Antibody Fv design against a Flavobacterium AlpA family protein

The target is an AlpA family phage regulatory protein from Flavobacterium sp., possibly a single domain of it. The site spans two helical stretches and the strands and loops beside them.

Target sequence: MKPVKILRLPEVLERYGKKETSYREAMASGLVPMFVQLGGRSVGVPEHELDQVIRARIAGLSDDEIRKLVTRIHEERARIAAELIGGAA

Starting Fv: VH: QVQLQESGPGLVKPSQTLSLSCTVSGGSIKSSWSQWSWIRQYPGKGLEWIGYIYGPEFSVYNPSLKSRITISQHTSENQFSLKLNSVTVADTAVYYCARKEFLLGEPPTVDIWGQGTMVTVSS VL: QSVLTQPPSASGSPGQSVTISCTGTSSVLGLFSGVSWYQHHPGKAPKLIISEDFNRLSGVPDRFSGSKSGNTASLTVSGLQAEDEAEYYCSSWLFSVIAVFGGGTKLTVL

Backbone model:
């Protein structure tokens, strides 16, 4: 199993190749993964999630196909969170 | 400004399916990739998150209710819905719909809630 | 039942300070979570007052403050006013995709 890395916001924007406003617009359109809270005002994105989206764009997937990918990314987050909540009970 | 309004029956018999709709006005459910949520409040108790739909077909549900819930988007009516199967008196609550939206330049924490609708499960 | 534990009630006299606690596990209140606080007056829609542990939303009086230390989040209401009498809920958002709510605290202003 590979270690999970969370990209902090500057690194997210560097890999995405655009400014924070553009990332937030894409997020609002369902085209990139949502930020994960890291405490206080700190946010990030799991590296493997952002890389999946970037690879999908390089491969020429449509916006609709990318929205489906992003939705599945968020569903996997929900599955992991549900396991953690169930373990906390 | 976006407003949400719950609608549905106020009384449901045990073992039946509870069906609620949330009508969105002042905005479009189709053009927004938001978390369109259902939350309920038990009599004399706190709030419980039920789940949401994000995009046209992807739903996230509270694990304790997951086997009984369906949340669906109905873009032609600008609505989203909750179905809760096999209800019991324990499902008696005020049901709220809400939207959580990701605002430009801000964390995704701004909520808009409906006024709530009381649902009683009773024979 | 609730994975977030709040006291069922709290009270204070006008002008006093009251702190409402919200306790959970490191899975629910640790890294990758943001704590929100809601104010709910009966018969009205719940109102978000604090997000991401301590960020007051626009229009919320500065006598409301949030904090988080370890597995406990806190809402402090200073300078209590009669209008602060309401139910208060903490909520945790894991990975920005799953929410859990506390059981709620009924704040009475004496």
């Amino acid at each position: 199993m590979k270690p999970v890395k969370i990209l902090r916001l500057p690194e997210v924007l560097e890999r995405y190749g655009k400014k924070e406003t553009s990332y937030r617009e894409a997020m609002a359109s369902g085209l990139v993964p949502m930020f994960v809270q890291l405490g206080g005002r700190s946010v990030g994105v799991p590296e493997h999630e952002l890389d999946q989206v970037i690879r999908a764009r390089i491969a020429g997937l449509s916006d609709d196909e990318i929205r489906k990918l992003v939705t599945r990314i968020h569903e996997e987050r929900a599955r992991i969170a549900a396991e953690l909540i169930g373990g906390a009970a | 400004q976006v407003q949400l309004q719950e609608s549905g029956p106020g009384l449901v018999k045990p073992s039946q399916t509870l069906s609620l709709s949330c009508t969105v006005s002042g905005g479009s459910i189709k053009s927004s990739w938001s978390q369109w949520s259902w939350i309920r409040q038990y009599p004399g108790k706190g709030l419980e998150w039920i789940g949401y739909i994000y995009g046209p077909e992807f739903s996230v549900y509270n694990p304790s209710l997951k086997s009984r819930i369906t949340i669906s988007q109905h873009t032609s009516e600008n609505q989203f819905s909750l179905k809760l199967n096999s209800v019991t008196v324990a499902d008696t609550a005020v049901y709220y719909c809400a939207r959580k939206e990701f605002l430009l330049g801000e964390p995704p924490t701004v909520d808009i809630w409906g006024q709530g609708t009381m649902v009683t499960v009773s024979s | 039942q609730s994975v977030l534990t709040q006291p069922p009630s709290a009270s204070g006299s006008p002008g006093q300070s009251v702190t409402i606690s919200c306790t959970g596990t490191s899975s629910v209140l640790g890294l990758f979570s943001g704590v929100s606080w809601y104010q709910h007056h009966p018969g009205k829609a719940p109102k978000l007052i604090i997000s991401e542990d301590f960020n007051r939303l626009s229009g919320v009086p500065d006598r409301f403050s949030g904090s988080k230390s370890g597995n406990t989040a806190s809402l402090t209401v200073s300078g209590l006013q009669a209008e602060d009498e309401a139910e208060y809920y903490c909520s945790s958002w894991l990975f920005s995709v799953i929410a859990v709510f506390g059981g709620g605290t009924k704040l009475t202003v004496l």

All structures and binding effects here come from computation, not from experiment. Numbering is sequential along each chain. Binder residues are marked heavy or light, and unmarked residues are the target's. Each round is compared with the template, the best design up to that point.

Round 1. With heavy serine 32 to isoleucine and light glycine 34 to aspartate, the binder is predicted to hold the target less firmly. In the template, heavy Ser32 (CDR-H1) has no consistent contact and light Gly34 (CDR-L1) only grazes Gln37. The variant has no reliable pose, so contacts cannot explain the loss.

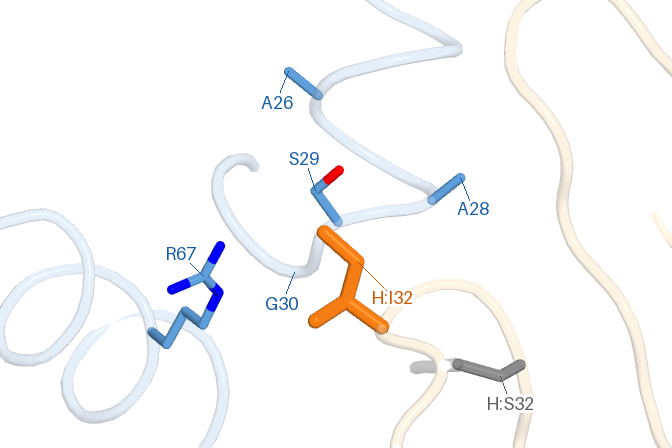
Heavy serine 32 to isoleucine near target Ala28 and Ser29, overlaid on the template's pose, with the old side chain gray, the new one orange and target residues blue. Throughout, dashed lines are the polar contacts of just the one model drawn; a bond that most other predictions lack is treated as absent in the text.

Round 2. Heavy serine 32 to isoleucine with heavy leucine 104 to glycine lowers predicted binding. Heavy Leu104 (CDR-H3) only brushes Arg24 beforehand, and the variant's placement is uncertain. The isoleucine is common to both losses but is not tested alone.

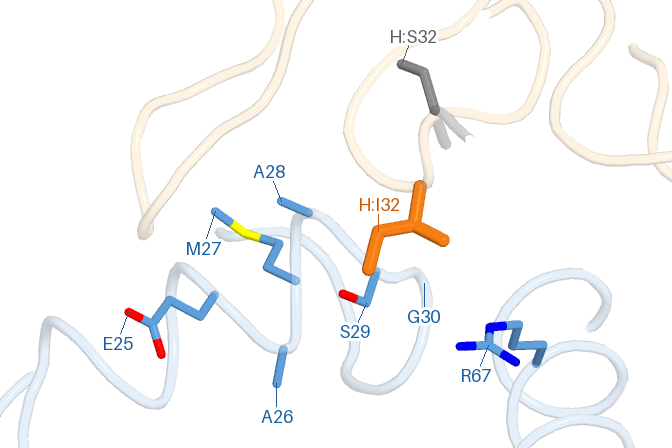
Heavy serine 32 to isoleucine near target Ala28, Ser29 and Arg67, overlaid on the template's pose.

Round 3. Light phenylalanine 32 to proline is flagged as a possible affinity loss in the prediction. The CDR-L1 ring lies against Ile6 and Leu38, while the proline variant has no dependable pose. Proline may cover this hydrophobic patch poorly or distort the loop.

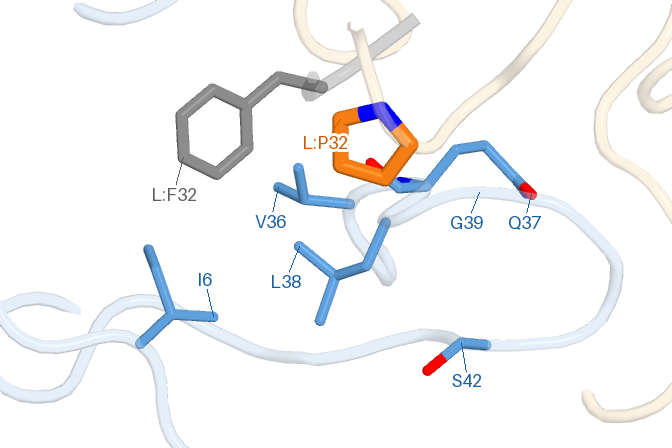
Light phenylalanine 32 to proline near target Ile6 and Leu38, overlaid on the template's pose.

Round 4. Should heavy glycine 105 to phenylalanine and light phenylalanine 32 to leucine be adopted, the target is expected to be held more weakly. Heavy Gly105 (CDR-H3) merely skims Arg24. Leucine may be an inadequate replacement for the ring on Ile6 and Leu38, but the pose is unresolved and the substitutions cannot be separated.

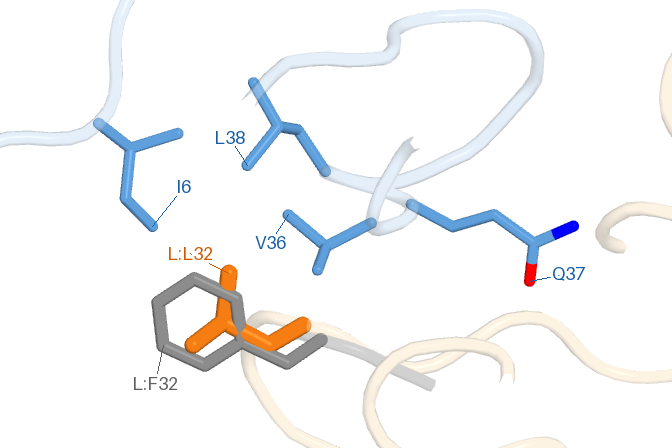
Light phenylalanine 32 to leucine near target Ile6 and Leu38.

Round 5. With heavy tyrosine 54 to glutamine and heavy glycine 105 to phenylalanine, the modelled hold is looser. Heavy Tyr54 (CDR-H2) sits at the edge of contact with Gly30, Thr71 and His74. No trustworthy pose emerges to show which substitution matters.

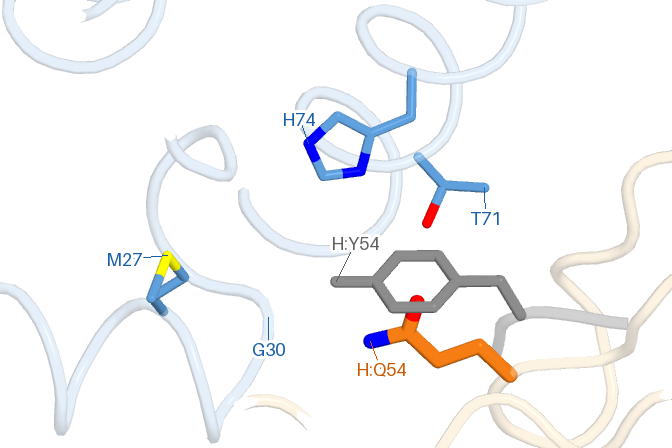
Heavy tyrosine 54 to glutamine near target Gly30, Thr71 and His74, overlaid on the template's pose.

Round 6. Changing light phenylalanine 32 to isoleucine and light phenylalanine 95 to isoleucine diminishes predicted binding. Light Phe95 (CDR-L3) rests on Arg77, Ile80, Ala81 and Leu84, and its backbone hydrogen-bonds to Arg77. The variant cannot be placed reliably, perhaps because branched side chains cover less hydrophobic surface than the rings do.

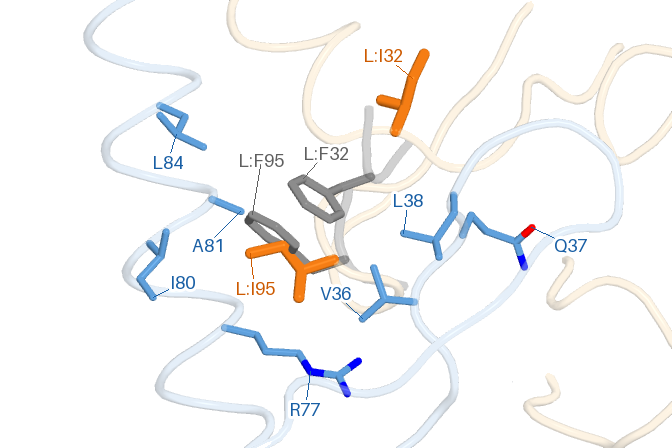
Light phenylalanine 95 to isoleucine and light phenylalanine 32 to isoleucine near target Leu38, Arg77 and Leu84, overlaid on the template's pose.

Round 7. Heavy tyrosine 54 to arginine is flagged for a predicted drop in affinity. The variant has no settled pose. Although the tyrosine's contacts are faint, this lone substitution suggests that the spot near His74 suits it better than a long, charged side chain.

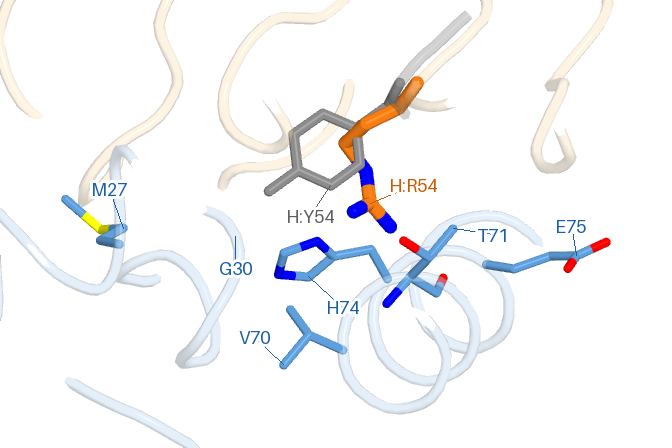
Heavy tyrosine 54 to arginine near target Gly30, Thr71 and His74, overlaid on the template's pose.

Round 8. Should heavy proline 56 to serine and heavy phenylalanine 58 to serine be adopted, the target is expected to be held more tightly. In CDR-H2, heavy Ser56 grazes Arg67, where proline had no stable contact. Heavy Ser58 trades the ring's packing on Thr71 for glancing contact with Ser29, Gly30, Arg67 and Thr71. Heavy Tyr54 settles onto Ala28, while light Asn55 loses its hydrogen bond to Arg41. Together, the small polar residues may let the loop seat better. This becomes the template.

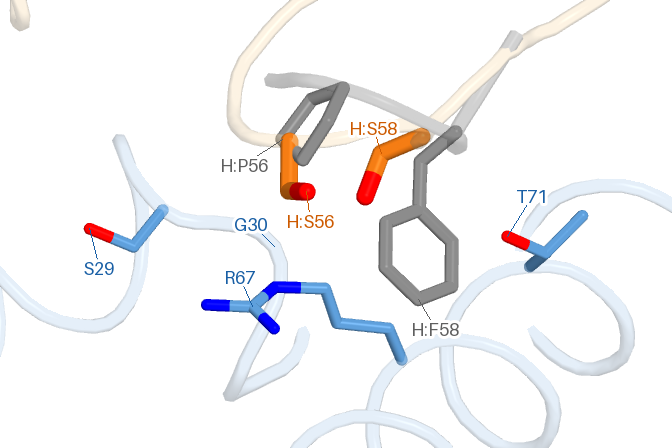
Heavy proline 56 to serine and heavy phenylalanine 58 to serine near target Ser29, Arg67 and Thr71, with the old binder overlaid on the new pose.

Round 9. With heavy glycine 105 to phenylalanine, the binder is predicted to hold the target more firmly. Neither residue has a lasting target contact here, yet heavy Glu106 gains a hydrogen bond to Gln37 and light Glu52 a salt bridge with Arg41. The effect may be indirect, through the shape of CDR-H3. Rounds 4 and 5 pair this substitution with others on an earlier template, so context seems to matter. It is carried forward.

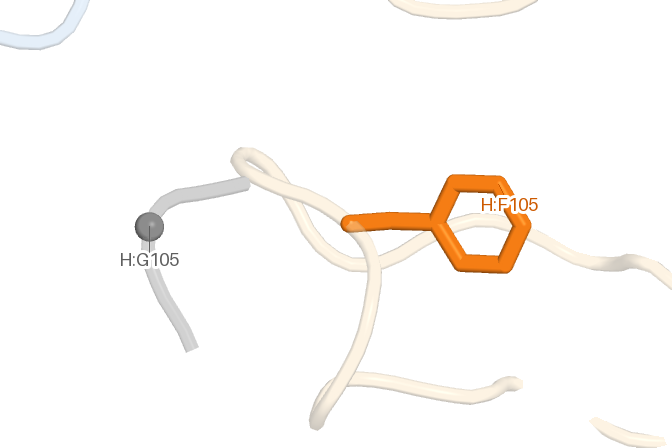
Heavy glycine 105 to phenylalanine, with the old binder overlaid on the new pose and no target residue close enough to draw.

Round 10. Heavy tyrosine 54 to histidine greatly diminishes predicted binding. The tyrosine now lies on Ala28 and Gly30 and hydrogen-bonds to His74, whereas histidine only bonds to the Ala28 backbone. Heavy Lys66 also loses its salt bridge with Glu75, and gains elsewhere, including a bond from heavy Ser58 to Thr71, do not compensate. The shorter side chain probably cannot span both helices.

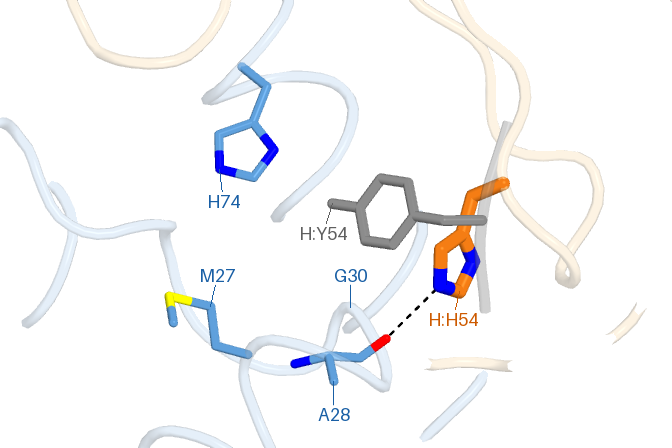
Heavy tyrosine 54 to histidine near target Ala28, Gly30 and His74.

Round 11. Heavy serine 32 to glycine with light leucine 94 to valine is flagged as a large predicted affinity loss. Heavy Ser32 only brushes Ala28, while light Leu94 (CDR-L3) covers Ala81 and Ile85. Valine may fall short of that surface, but no reliable pose is available to check.

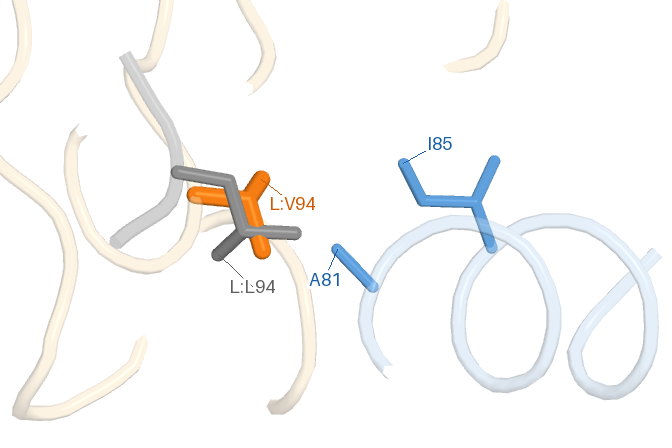
Light leucine 94 to valine near target Ala81 and Ile85.

Round 12. Should heavy tyrosine 61 to aspartate and light phenylalanine 95 to leucine be adopted, a much weaker hold is predicted. Heavy position 61 (CDR-H2) loses its faint contact with Ala78. Light Leu95 keeps the backbone bond and packs against Arg77 and Ile80, but lacks the ring's contacts with Val36, Ala81 and Leu84. Heavy Tyr54 also loses its bond to His74. Either substitution could contribute.

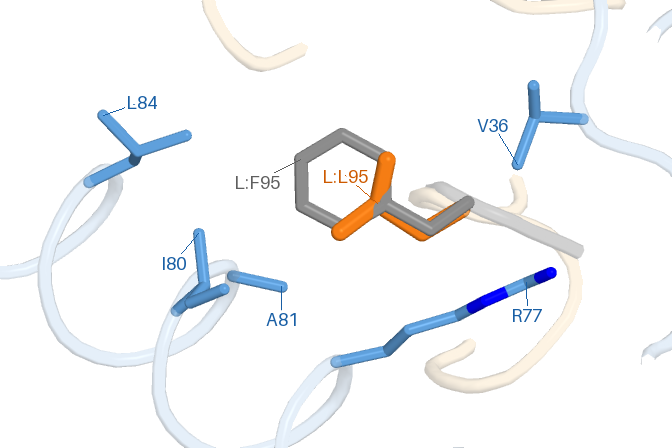
Light phenylalanine 95 to leucine near target Val36, Arg77 and Leu84.

Round 13. With heavy phenylalanine 102 to leucine and light isoleucine 98 to valine, the modelled hold is firmer. Heavy Leu102 (CDR-H3) keeps Ala28 but gives up Met27 and Met34. Light Val98 (CDR-L3) still covers Ala78 and Ala81, and light Val100 gains Ile85. Less bulk may allow a closer fit against these alanines, though neither substitution is isolated. Both enter the template.

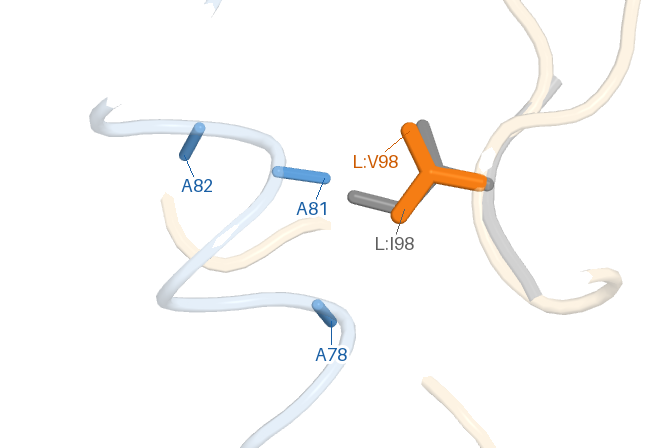
Light isoleucine 98 to valine near target Ala78, Ala81 and Ala82.

Round 14. Light phenylalanine 95 to valine with light valine 100 to phenylalanine sharply reduces predicted binding. Light Val95 retains only Arg77, losing Ile80, Ala81 and Leu84. Light Phe100 meets Ile85 as valine did, but light Leu94 loses Ile85 and light Ser96 loses Met34. Moving the bulk along CDR-L3 may leave one patch bare and crowd another.

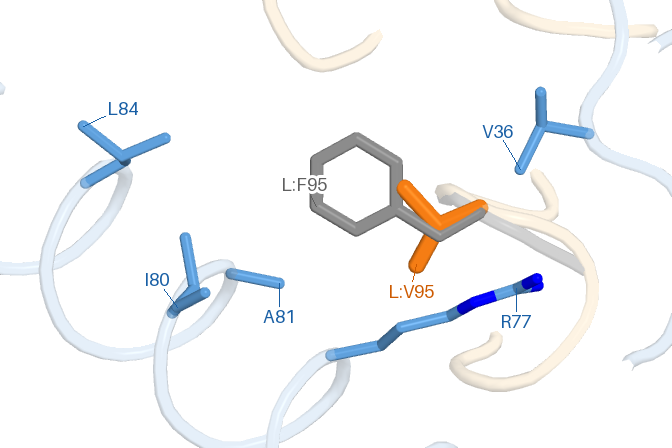
Light phenylalanine 95 to valine near target Arg77, Ile80 and Leu84.

Round 15. Heavy tyrosine 54 to leucine with light asparagine 55 to aspartate is flagged for a steep fall in computed affinity. Heavy Leu54 only skims Met27, Ala28 and Gly30 and cannot hydrogen-bond to His74. Light position 55 (CDR-L2), previously without a stable contact, forms a salt bridge with Arg41, which apparently cannot make up for the tyrosine.

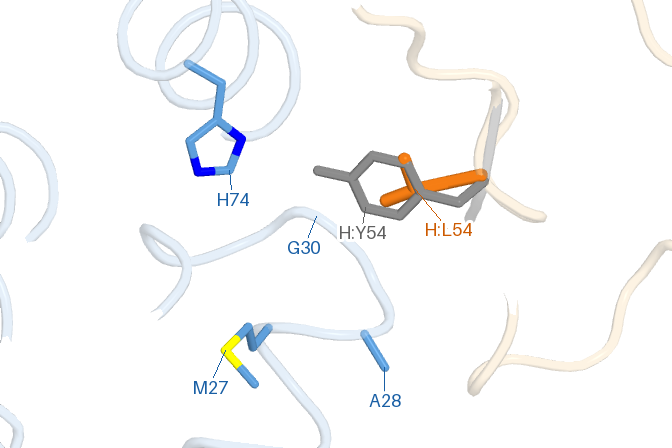
Heavy tyrosine 54 to leucine near target Ala28, Gly30 and His74.

Round 16. Should light asparagine 55 to lysine and light phenylalanine 95 to alanine be adopted, the target is expected to be held more weakly. Light Lys55 puts a positive charge beside Arg41, and light Ala95 keeps only the backbone bond to Arg77. Both changes plausibly cost binding. The loss is milder than in rounds 12 and 14, so side-chain size at light 95 is not the whole explanation.

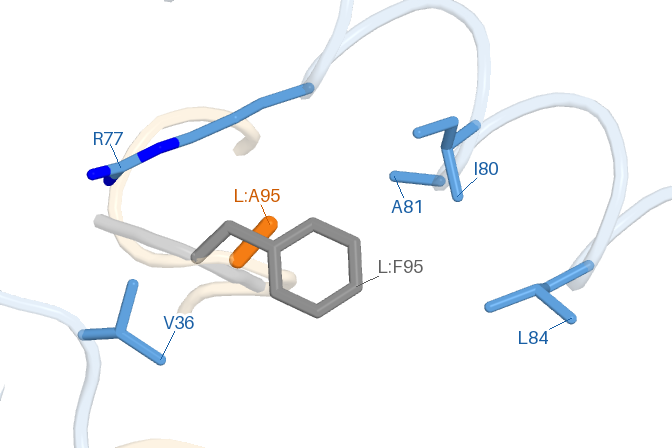
Light phenylalanine 95 to alanine near target Arg77, Ile80 and Leu84.

Round 17. With heavy tryptophan 33 to aspartate and light valine 28 to leucine, predicted binding weakens. Heavy Trp33 (CDR-H1) lies across Arg24, Glu25 and Ala28, but aspartate makes no lasting contact, perhaps being too short or repelled by Glu25. Light position 28 (CDR-L1) loses Leu84. Heavy Glu106 loses its salt bridge with Arg24 and its bond to Gln37, although heavy Leu102 and heavy Leu104 gain some packing.

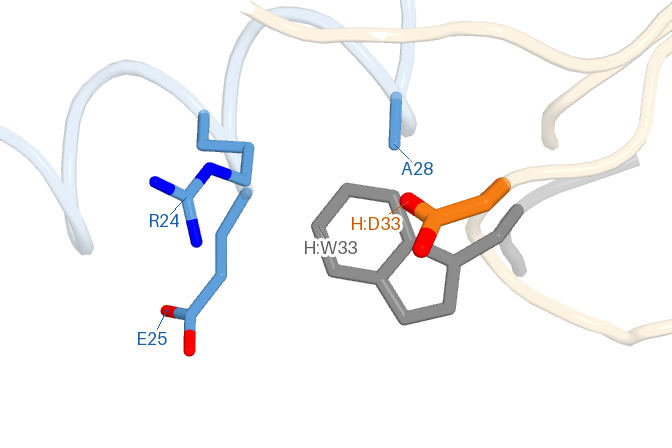
Heavy tryptophan 33 to aspartate near target Arg24, Glu25 and Ala28.

The best design is the round 13 template, which combines the substitutions of rounds 8, 9 and 13. It has a confidently modelled interface and is predicted to bind far better than the start.

Final Fv: VH: QVQLQESGPGLVKPSQTLSLSCTVSGGSIKSSWSQWSWIRQYPGKGLEWIGYIYGSESSVYNPSLKSRITISQHTSENQFSLKLNSVTVADTAVYYCARKELLLFEPPTVDIWGQGTMVTVSS VL: QSVLTQPPSASGSPGQSVTISCTGTSSVLGLFSGVSWYQHHPGKAPKLIISEDFNRLSGVPDRFSGSKSGNTASLTVSGLQAEDEAEYYCSSWLFSVVAVFGGGTKLTVL

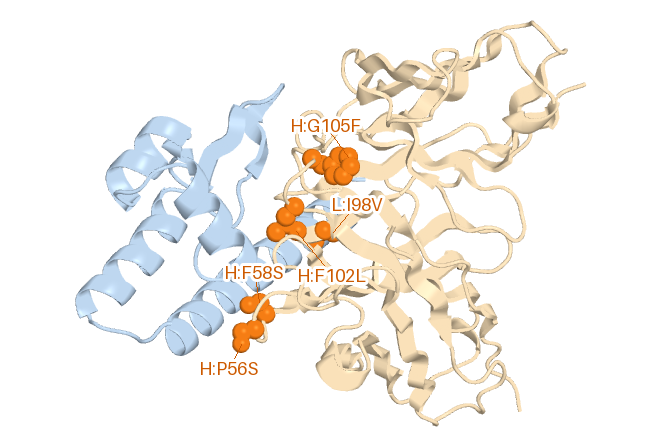
The final complex, with the target pale blue, the binder pale orange and side chains that differ from the start as orange spheres.

The predictions favor hydrophobic cover along the helix from His74 to Ile85: an aromatic ring at light 95, leucine at light 94, and compact valines at light 97, 98 and 100. On the heavy chain, they favor Tyr54 linking Ala28 to His74 and a broad Trp33 over Arg24 to Ala28. Polar support comes from heavy Glu106 with Arg24 and Gln37, heavy Lys66 with Glu75, and light Ser96 with Gln37 and the Phe35 backbone. Serines at heavy 56 and 58, leucine at heavy 102 and a non-contacting phenylalanine at heavy 105 complete the preferred design.

The predictions disfavor replacing heavy Tyr54 and, on the starting template, putting proline at light 32. On evidence from paired substitutions only, they also disfavor shrinking light Phe95, light Leu94 or heavy Trp33, and placing a positive charge beside Arg41.